Client: The target is a cupin from Gammaproteobacteria.
Target sequence: MPKVSRSDEALVEQLHSLVFSDSKSREVIDMGFKEALAIFEGPDYSLPYSSYNIPISHFSDKIAEEQQGMVNLCRVFILRAGCKMPRPEIHRNSIQRLVSFRGEGTIFSATPGGIDMTFNGCQIVSPDSNESSIEKNWDVVPMNTWHFPVAGDNEDWFTVTFHSVPEAEIVDEYAE
Starting minibinder: RRRSSFRFVSFQLRSMANAGDDEAVERISFHLKILADDPEELAEFIEAAREIVGEERAERLLERARAR

The two are predicted to dock like this:
Amino acid sequence: MPKVSRSDEALVEQLHSLVFSDSKSREVIDMGFKEALAIFEGPDYSLPYSSYNIPISHFSDKIAEEQQGMVNLCRVFILRAGCKMPRPEIHRNSIQRLVSFRGEGTIFSATPGGIDMTFNGCQIVSPDSNESSIEKNWDVVPMNTWHFPVAGDNEDWFTVTFHSVPEAEIVDEYAE
Amino acid sequence: RRRSSFRFVSFQLRSMANAGDDEAVERISFHLKILADDPEELAEFIEAAREIVGEERAERLLERARAR
């Protein structure tokens, strides 16, 4: 799998089961998306995206003991249909493991070296797609990797992201 | 990076203020659970709730949310 390494496969499989097969985890994720959706109702809100952060402690009983500490934040994220994040982002100290929950989109990623680096797209689809597989549902963005998401045109793109560090510790930069 | 550099709490609370009390209690209870380990953000959320929802209503909703 070109975007999920062999060392990541077991963790990604557990996270996949947590997101799609565990009813208690799904309930928390659904409430997070409800709150993220509510942001768009603001009369002065004009951005094409919203999110809600959930500490991993709300899911920790669903992660095997040997993998505790490898993920420390869950973020639900919504990007409006046909929109892209306006600036590339880099997570200096966090590995981002992202799954398409509803809809589809593309994560464009560059190697380290600057904002003008060539970006390569990785399209991911939600599990209800006819050609779905875990390999096609997930993208893994390593630390220090410039990236930006682009939502498909047909519906808003709902994603669940797991970061390797807690929200308070994430070091993010945005391209100028 | 500041932890609270971009937060949506005021939009979420305005949405809750327009909802019926049962829905607002459910959503406030969820936020209280999510923020339980961050006393500073929890205090900010509670203060914002009083300002946006109204002090009397917020106290009633918070009391119900804490009891769950």

Consultant: All structures and binding changes here are computed, with outcomes reflecting how a structure prediction model scores each variant's interface.

Client: What does I34L do to the binder?

Consultant: It is predicted to impair binding greatly. I34, in the binder's second helix, rests against the target's Y52, I54, P55 and H58, and with leucine the model finds no reliable placement for the binder. Leucine is just as hydrophobic but branches farther from the backbone, so shape probably matters here.

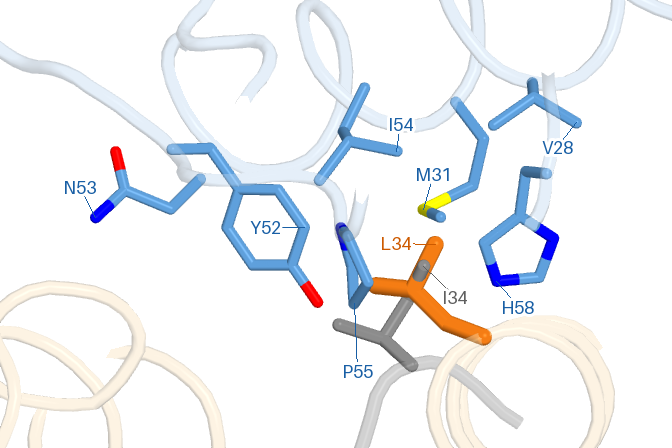
I34L near target Y52, I54, P55 and H58, with the old side chain gray, the new one orange and target residues blue. Here and below, any dashes link polar atoms that lie close in one sampled model; the text goes by what most predictions agree on, which may be fewer bonds.

Client: And R3W+E23L+I34T?

Consultant: That variant is far inferior by the score, and its docking is uncertain. Binder R3 has no consistent target contact and E23 only grazes target K34, whereas I34 is well engaged. A smaller, polar threonine may suit that largely hydrophobic patch poorly, but the three mutations cannot be separated.

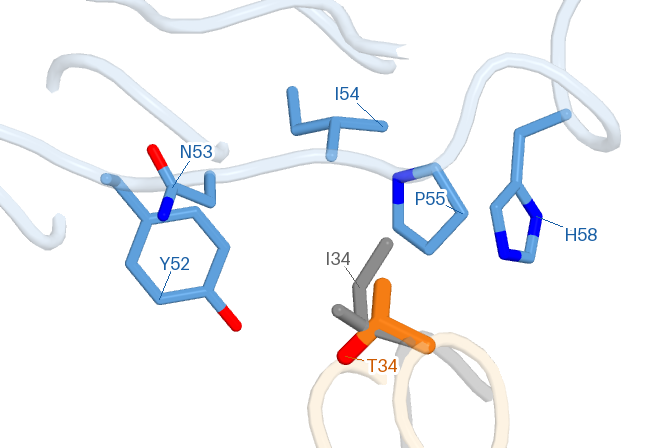
I34T, overlaid on the earlier design's pose, near target Y52, I54, P55 and H58.

Client: How does R3Y fare?

Consultant: The predicted effect is positive, making this the running best. Where the arginine in the first helix has no lasting partner, tyrosine brushes the target's N53, R75, E167 and Y174. Binder R27 also comes to lie against target K34. These additions may help, though such light contacts are a thin explanation.

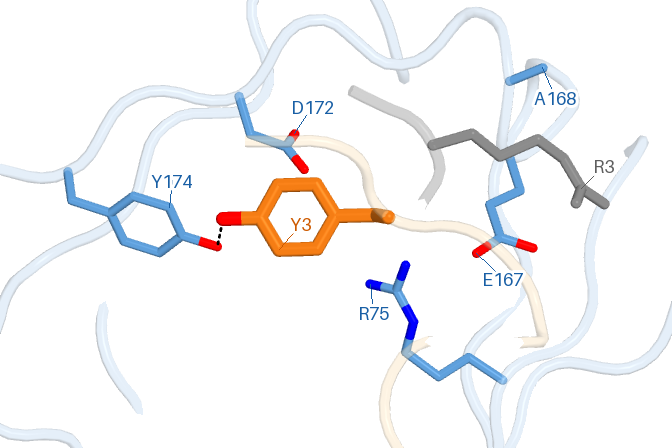
R3Y with target R75, E167 and Y174.

Client: With Y3 in place, what about E26K?

Consultant: The modelled interaction gets much weaker. E26, in the binder's second helix, leans on target M31 and forms a salt bridge with target K34. The lysine variant has no dependable pose, plausibly because two positive charges replace an attractive pair.

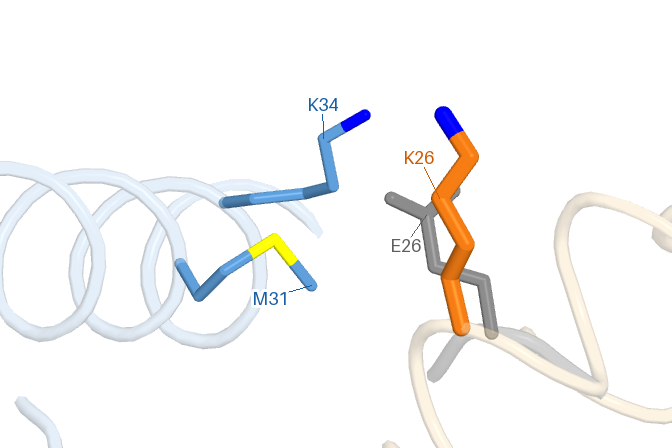
E26K beside target M31 and K34.

Client: What happens with K33A?

Consultant: It is inferior by the score. Binder K33 lies against target H58, which the short alanine hardly reaches. Elsewhere, binder S15 loses its hydrogen bond to target E41, binder R27 its contact with target K34, and binder F30 its contact with target V28. The long side chain may help seat the whole binder.

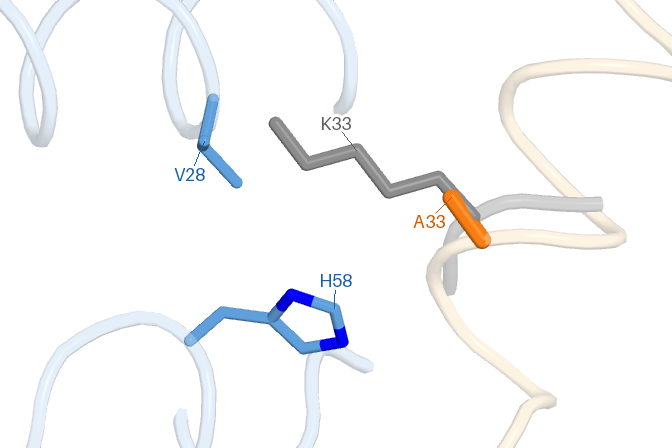
K33A with target V28 and H58.

Client: How about R2Q+F30I+D37G?

Consultant: The predicted effect is strongly negative, with no trustworthy complex. In the binder's loops, R2 contacts target A168 and D37 skims target S57. F30, in the second helix, spreads across the target's V28, M31, G32, E35 and Y52. Losing that broad ring is a likely cause, although either loop mutation could contribute.

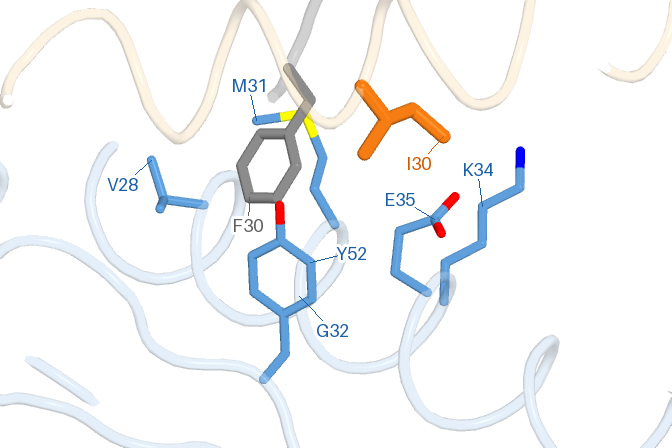
F30I among target V28, M31, G32, E35 and Y52.

Client: What does I34L do in the design carrying Y3?

Consultant: It is again predicted to impair binding severely. Here the isoleucine sits against target Y52, I54 and H58, and leucine leaves the binding mode unresolved. The same result in two backgrounds supports a preference for isoleucine's shape.

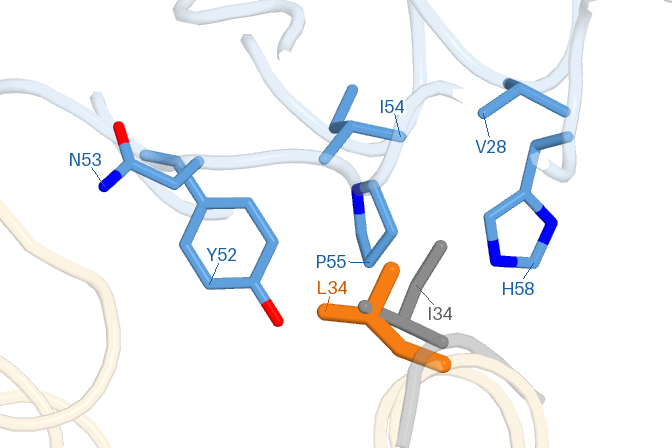
I34L near target Y52, I54 and H58.

Client: And R27W?

Consultant: This variant scores far below the running best. From the binder's second helix, R27 lies along target K34 and E35 and forms a salt bridge with the latter. With tryptophan, the model cannot place the binder convincingly. Both the lost charge and the rigid bulk could be responsible.

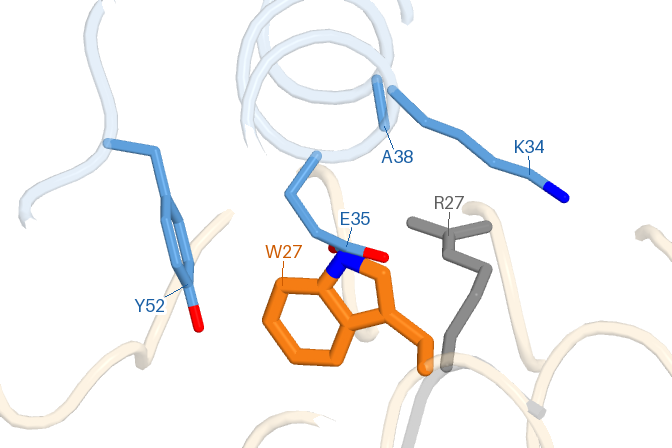
R27W, superimposed on the earlier design's pose, near target K34 and E35.

Client: What is the result for F11I?

Consultant: The modelled interaction gets stronger, and I11 joins Y3 in the running best. In the binder's first helix, F11 contacts target I39 and Y45; isoleucine keeps both and adds G42. Binder Q12 also trades its contact with target Y52 for a hydrogen bond to the backbone of target E35. A more compact hydrophobic side chain may let the helix settle closer.

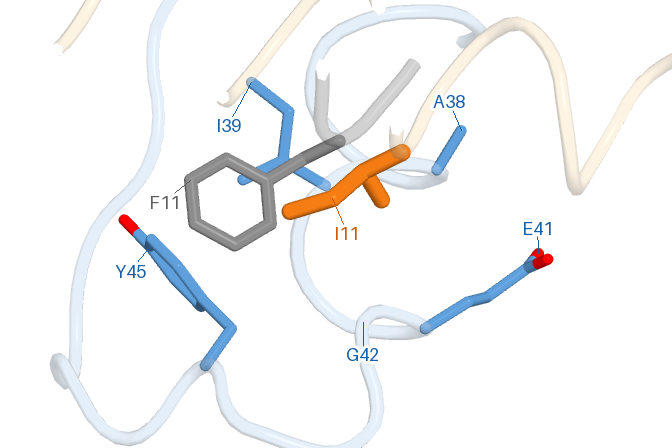
F11I with target I39, G42 and Y45.

Client: What about Q12F, next door?

Consultant: Predicted binding falls sharply, and no credible pose emerges. Binder Q12 touches target I39 and makes that backbone hydrogen bond to E35. A phenylalanine side chain cannot donate such a bond, and its ring may fit poorly where a flexible, polar-tipped chain sits well.

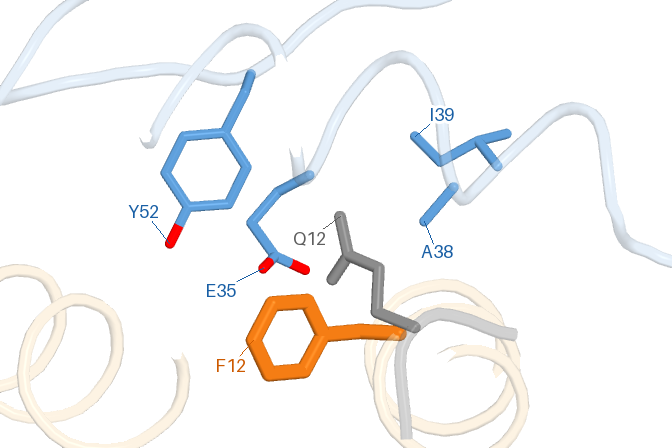
Q12F, laid over the earlier design's pose, near target E35, A38, I39 and Y52.

Client: How does R7I+F8N+R27K compare?

Consultant: It is far inferior by the score, with the binder's position uncertain. Binder R7 only skims target D44 and Y45, while its neighbour F8 presses against target I39 and Y45. Binder R27 contacts target M31 and K34 and pairs with E35. Since lysine keeps the charge, replacing F8's ring with a small polar group looks the likelier culprit, but no mutation is isolated.

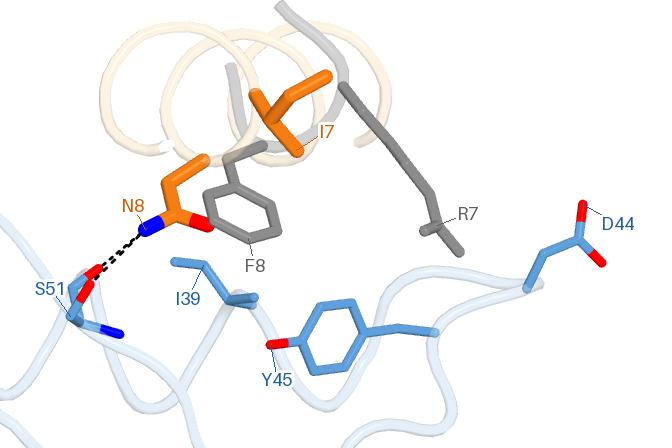
F8N+R7I near target I39, D44 and Y45.

Client: And E23R?

Consultant: The effect on predicted binding is large and negative. Binder E23, in the second helix, makes only glancing contact with target K34, yet the arginine variant has no reliable docking. So little contact does not explain the loss, though repulsion from K34 would fit both this result and E26K.

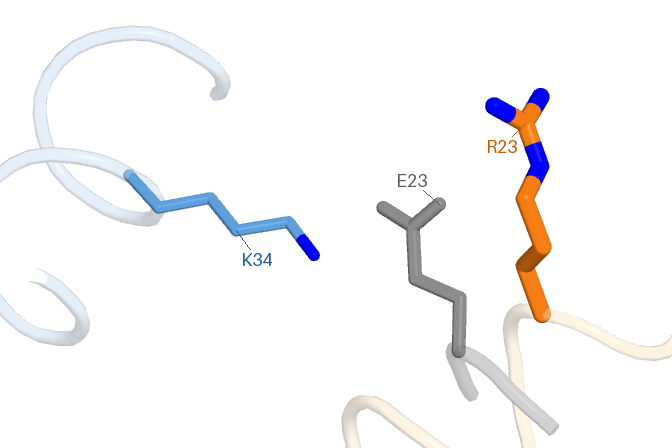
E23R beside target K34.

Client: What does F30W do?

Consultant: It makes the modelled interaction much weaker. Binder F30 already fits against target V28, M31, G32, E35 and Y52, and tryptophan yields no convincing complex. The larger ring may crowd the site. Together with the variant containing F30I, this suggests a space suited to phenylalanine's size and shape.

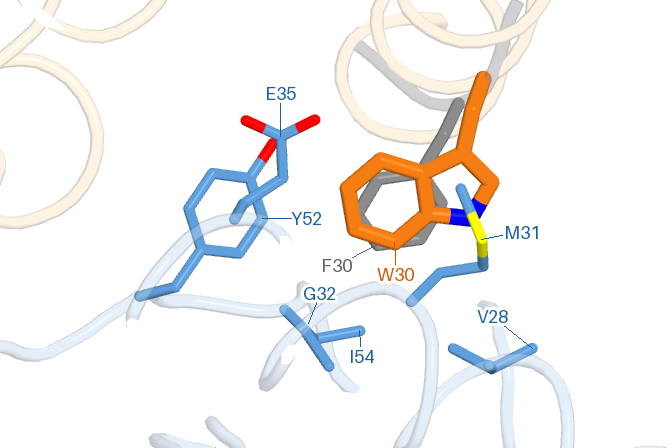
F30W among target V28, M31, G32, E35 and Y52.

Client: What about Y3R+Q12R+H31N?

Consultant: That variant is far superior by the score and becomes the running best, retaining I11. Binder R12 gives up glutamine's backbone hydrogen bond but forms a salt bridge with target E35, lying along E35, I39 and Y52. In the second helix, N31 keeps histidine's hydrogen bonds to target E35 and Y52 without the ring's close packing. Binder E26 also regains its salt bridge with target K34.

Position 3 returns to arginine, and by this stage neither residue there holds a steady contact. Pairing R12 with E35 is an appealing explanation, but the gain belongs to the three mutations together.

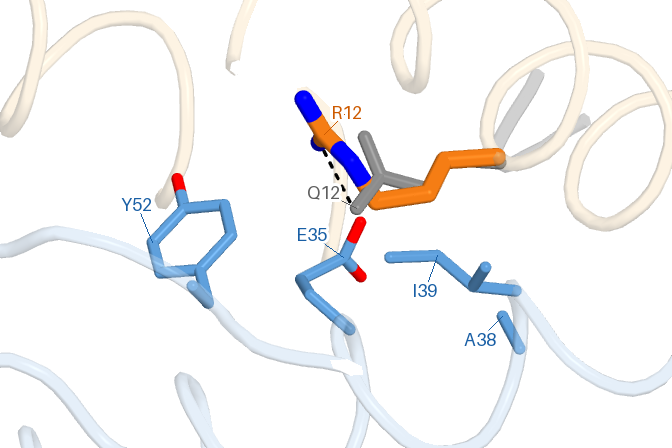
Q12R with target E35, A38, I39 and Y52.

Client: In that background, what happens with I11F?

Consultant: The reversal is predicted to impair binding. Phenylalanine still meets target I39 and Y45 but loses isoleucine's contact with G42. This mirrors F11I, so the predictions favor isoleucine in both backgrounds.

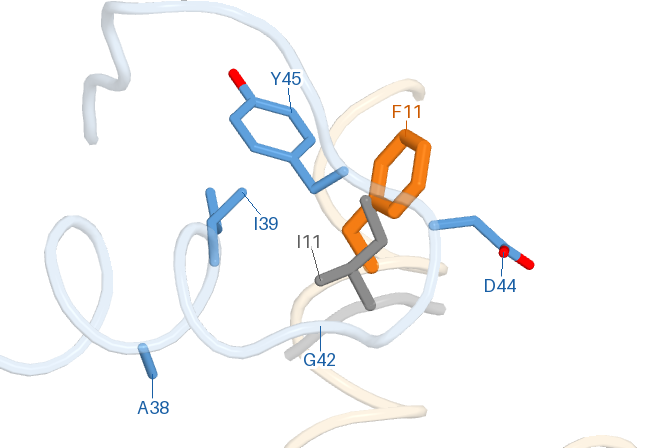
I11F with target I39, G42 and Y45.

Client: And K33I?

Consultant: The predicted effect is strongly negative, and the model settles on no dependable pose. Binder K33 now only brushes target H58, so direct contacts do not account for the drop. As alanine also scores below lysine, its length, charge or compatibility with the helix may matter.

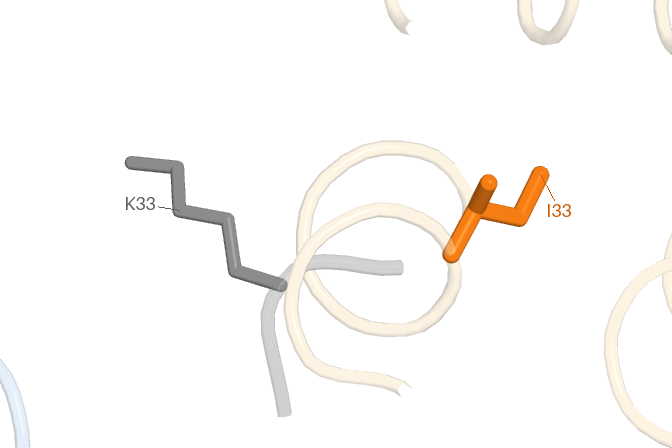
K33I, overlaid on the earlier design's pose, with no target residue close enough to be drawn.

Client: Which design comes out best overall?

Consultant: The one carrying F11I+Q12R+H31N relative to the start. It is far superior to the starting design by the score, and its interface is predicted with confidence.
Final sequence: RRRSSFRFVSIRLRSMANAGDDEAVERISFNLKILADDPEELAEFIEAAREIVGEERAERLLERARAR

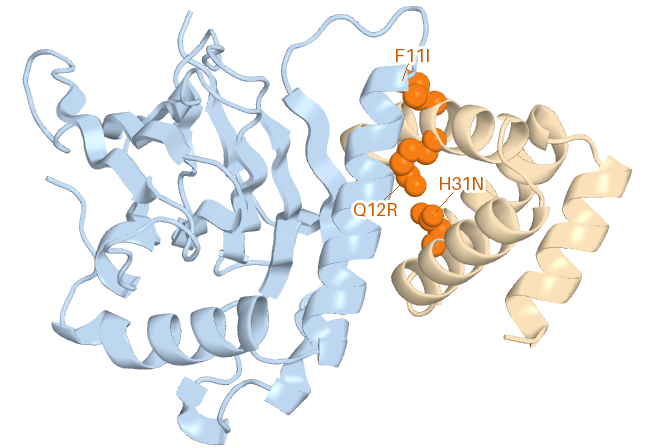
The whole final complex, with the target pale blue, the binder pale orange and the side chains that differ from the start as orange spheres.

Client: So what does this target want from a binder?

Consultant: The predictions favor two well-fitted hydrophobic patches with polar contacts around them. On the binder's first helix, F8 and a compact I11 cover target I39 and Y45, with I11 also reaching G42. On the second, F30 covers target V28, M31, G32 and Y52, while I34 meets Y52, I54 and H58.

Target E35 is the polar hub. The favored design offers it arginines at binder positions 12 and 27 and a hydrogen bond from N31, which also bonds to target Y52, although R12 and N31 are supported only in combination. Binder S15 supplies a hydrogen bond to target E41. Near target K34, the predictions favor glutamates at binder positions 23 and 26, and they prefer lysine at 33 despite its light contact.

What they disfavor is positive charge at binder positions 23 or 26, aromatic rings at 12 or 27, and shorter hydrophobic side chains at 33. Even conservative swaps, such as leucine at 34 or tryptophan at 30, are predicted to cost a great deal, so shape appears to count as much as hydrophobicity.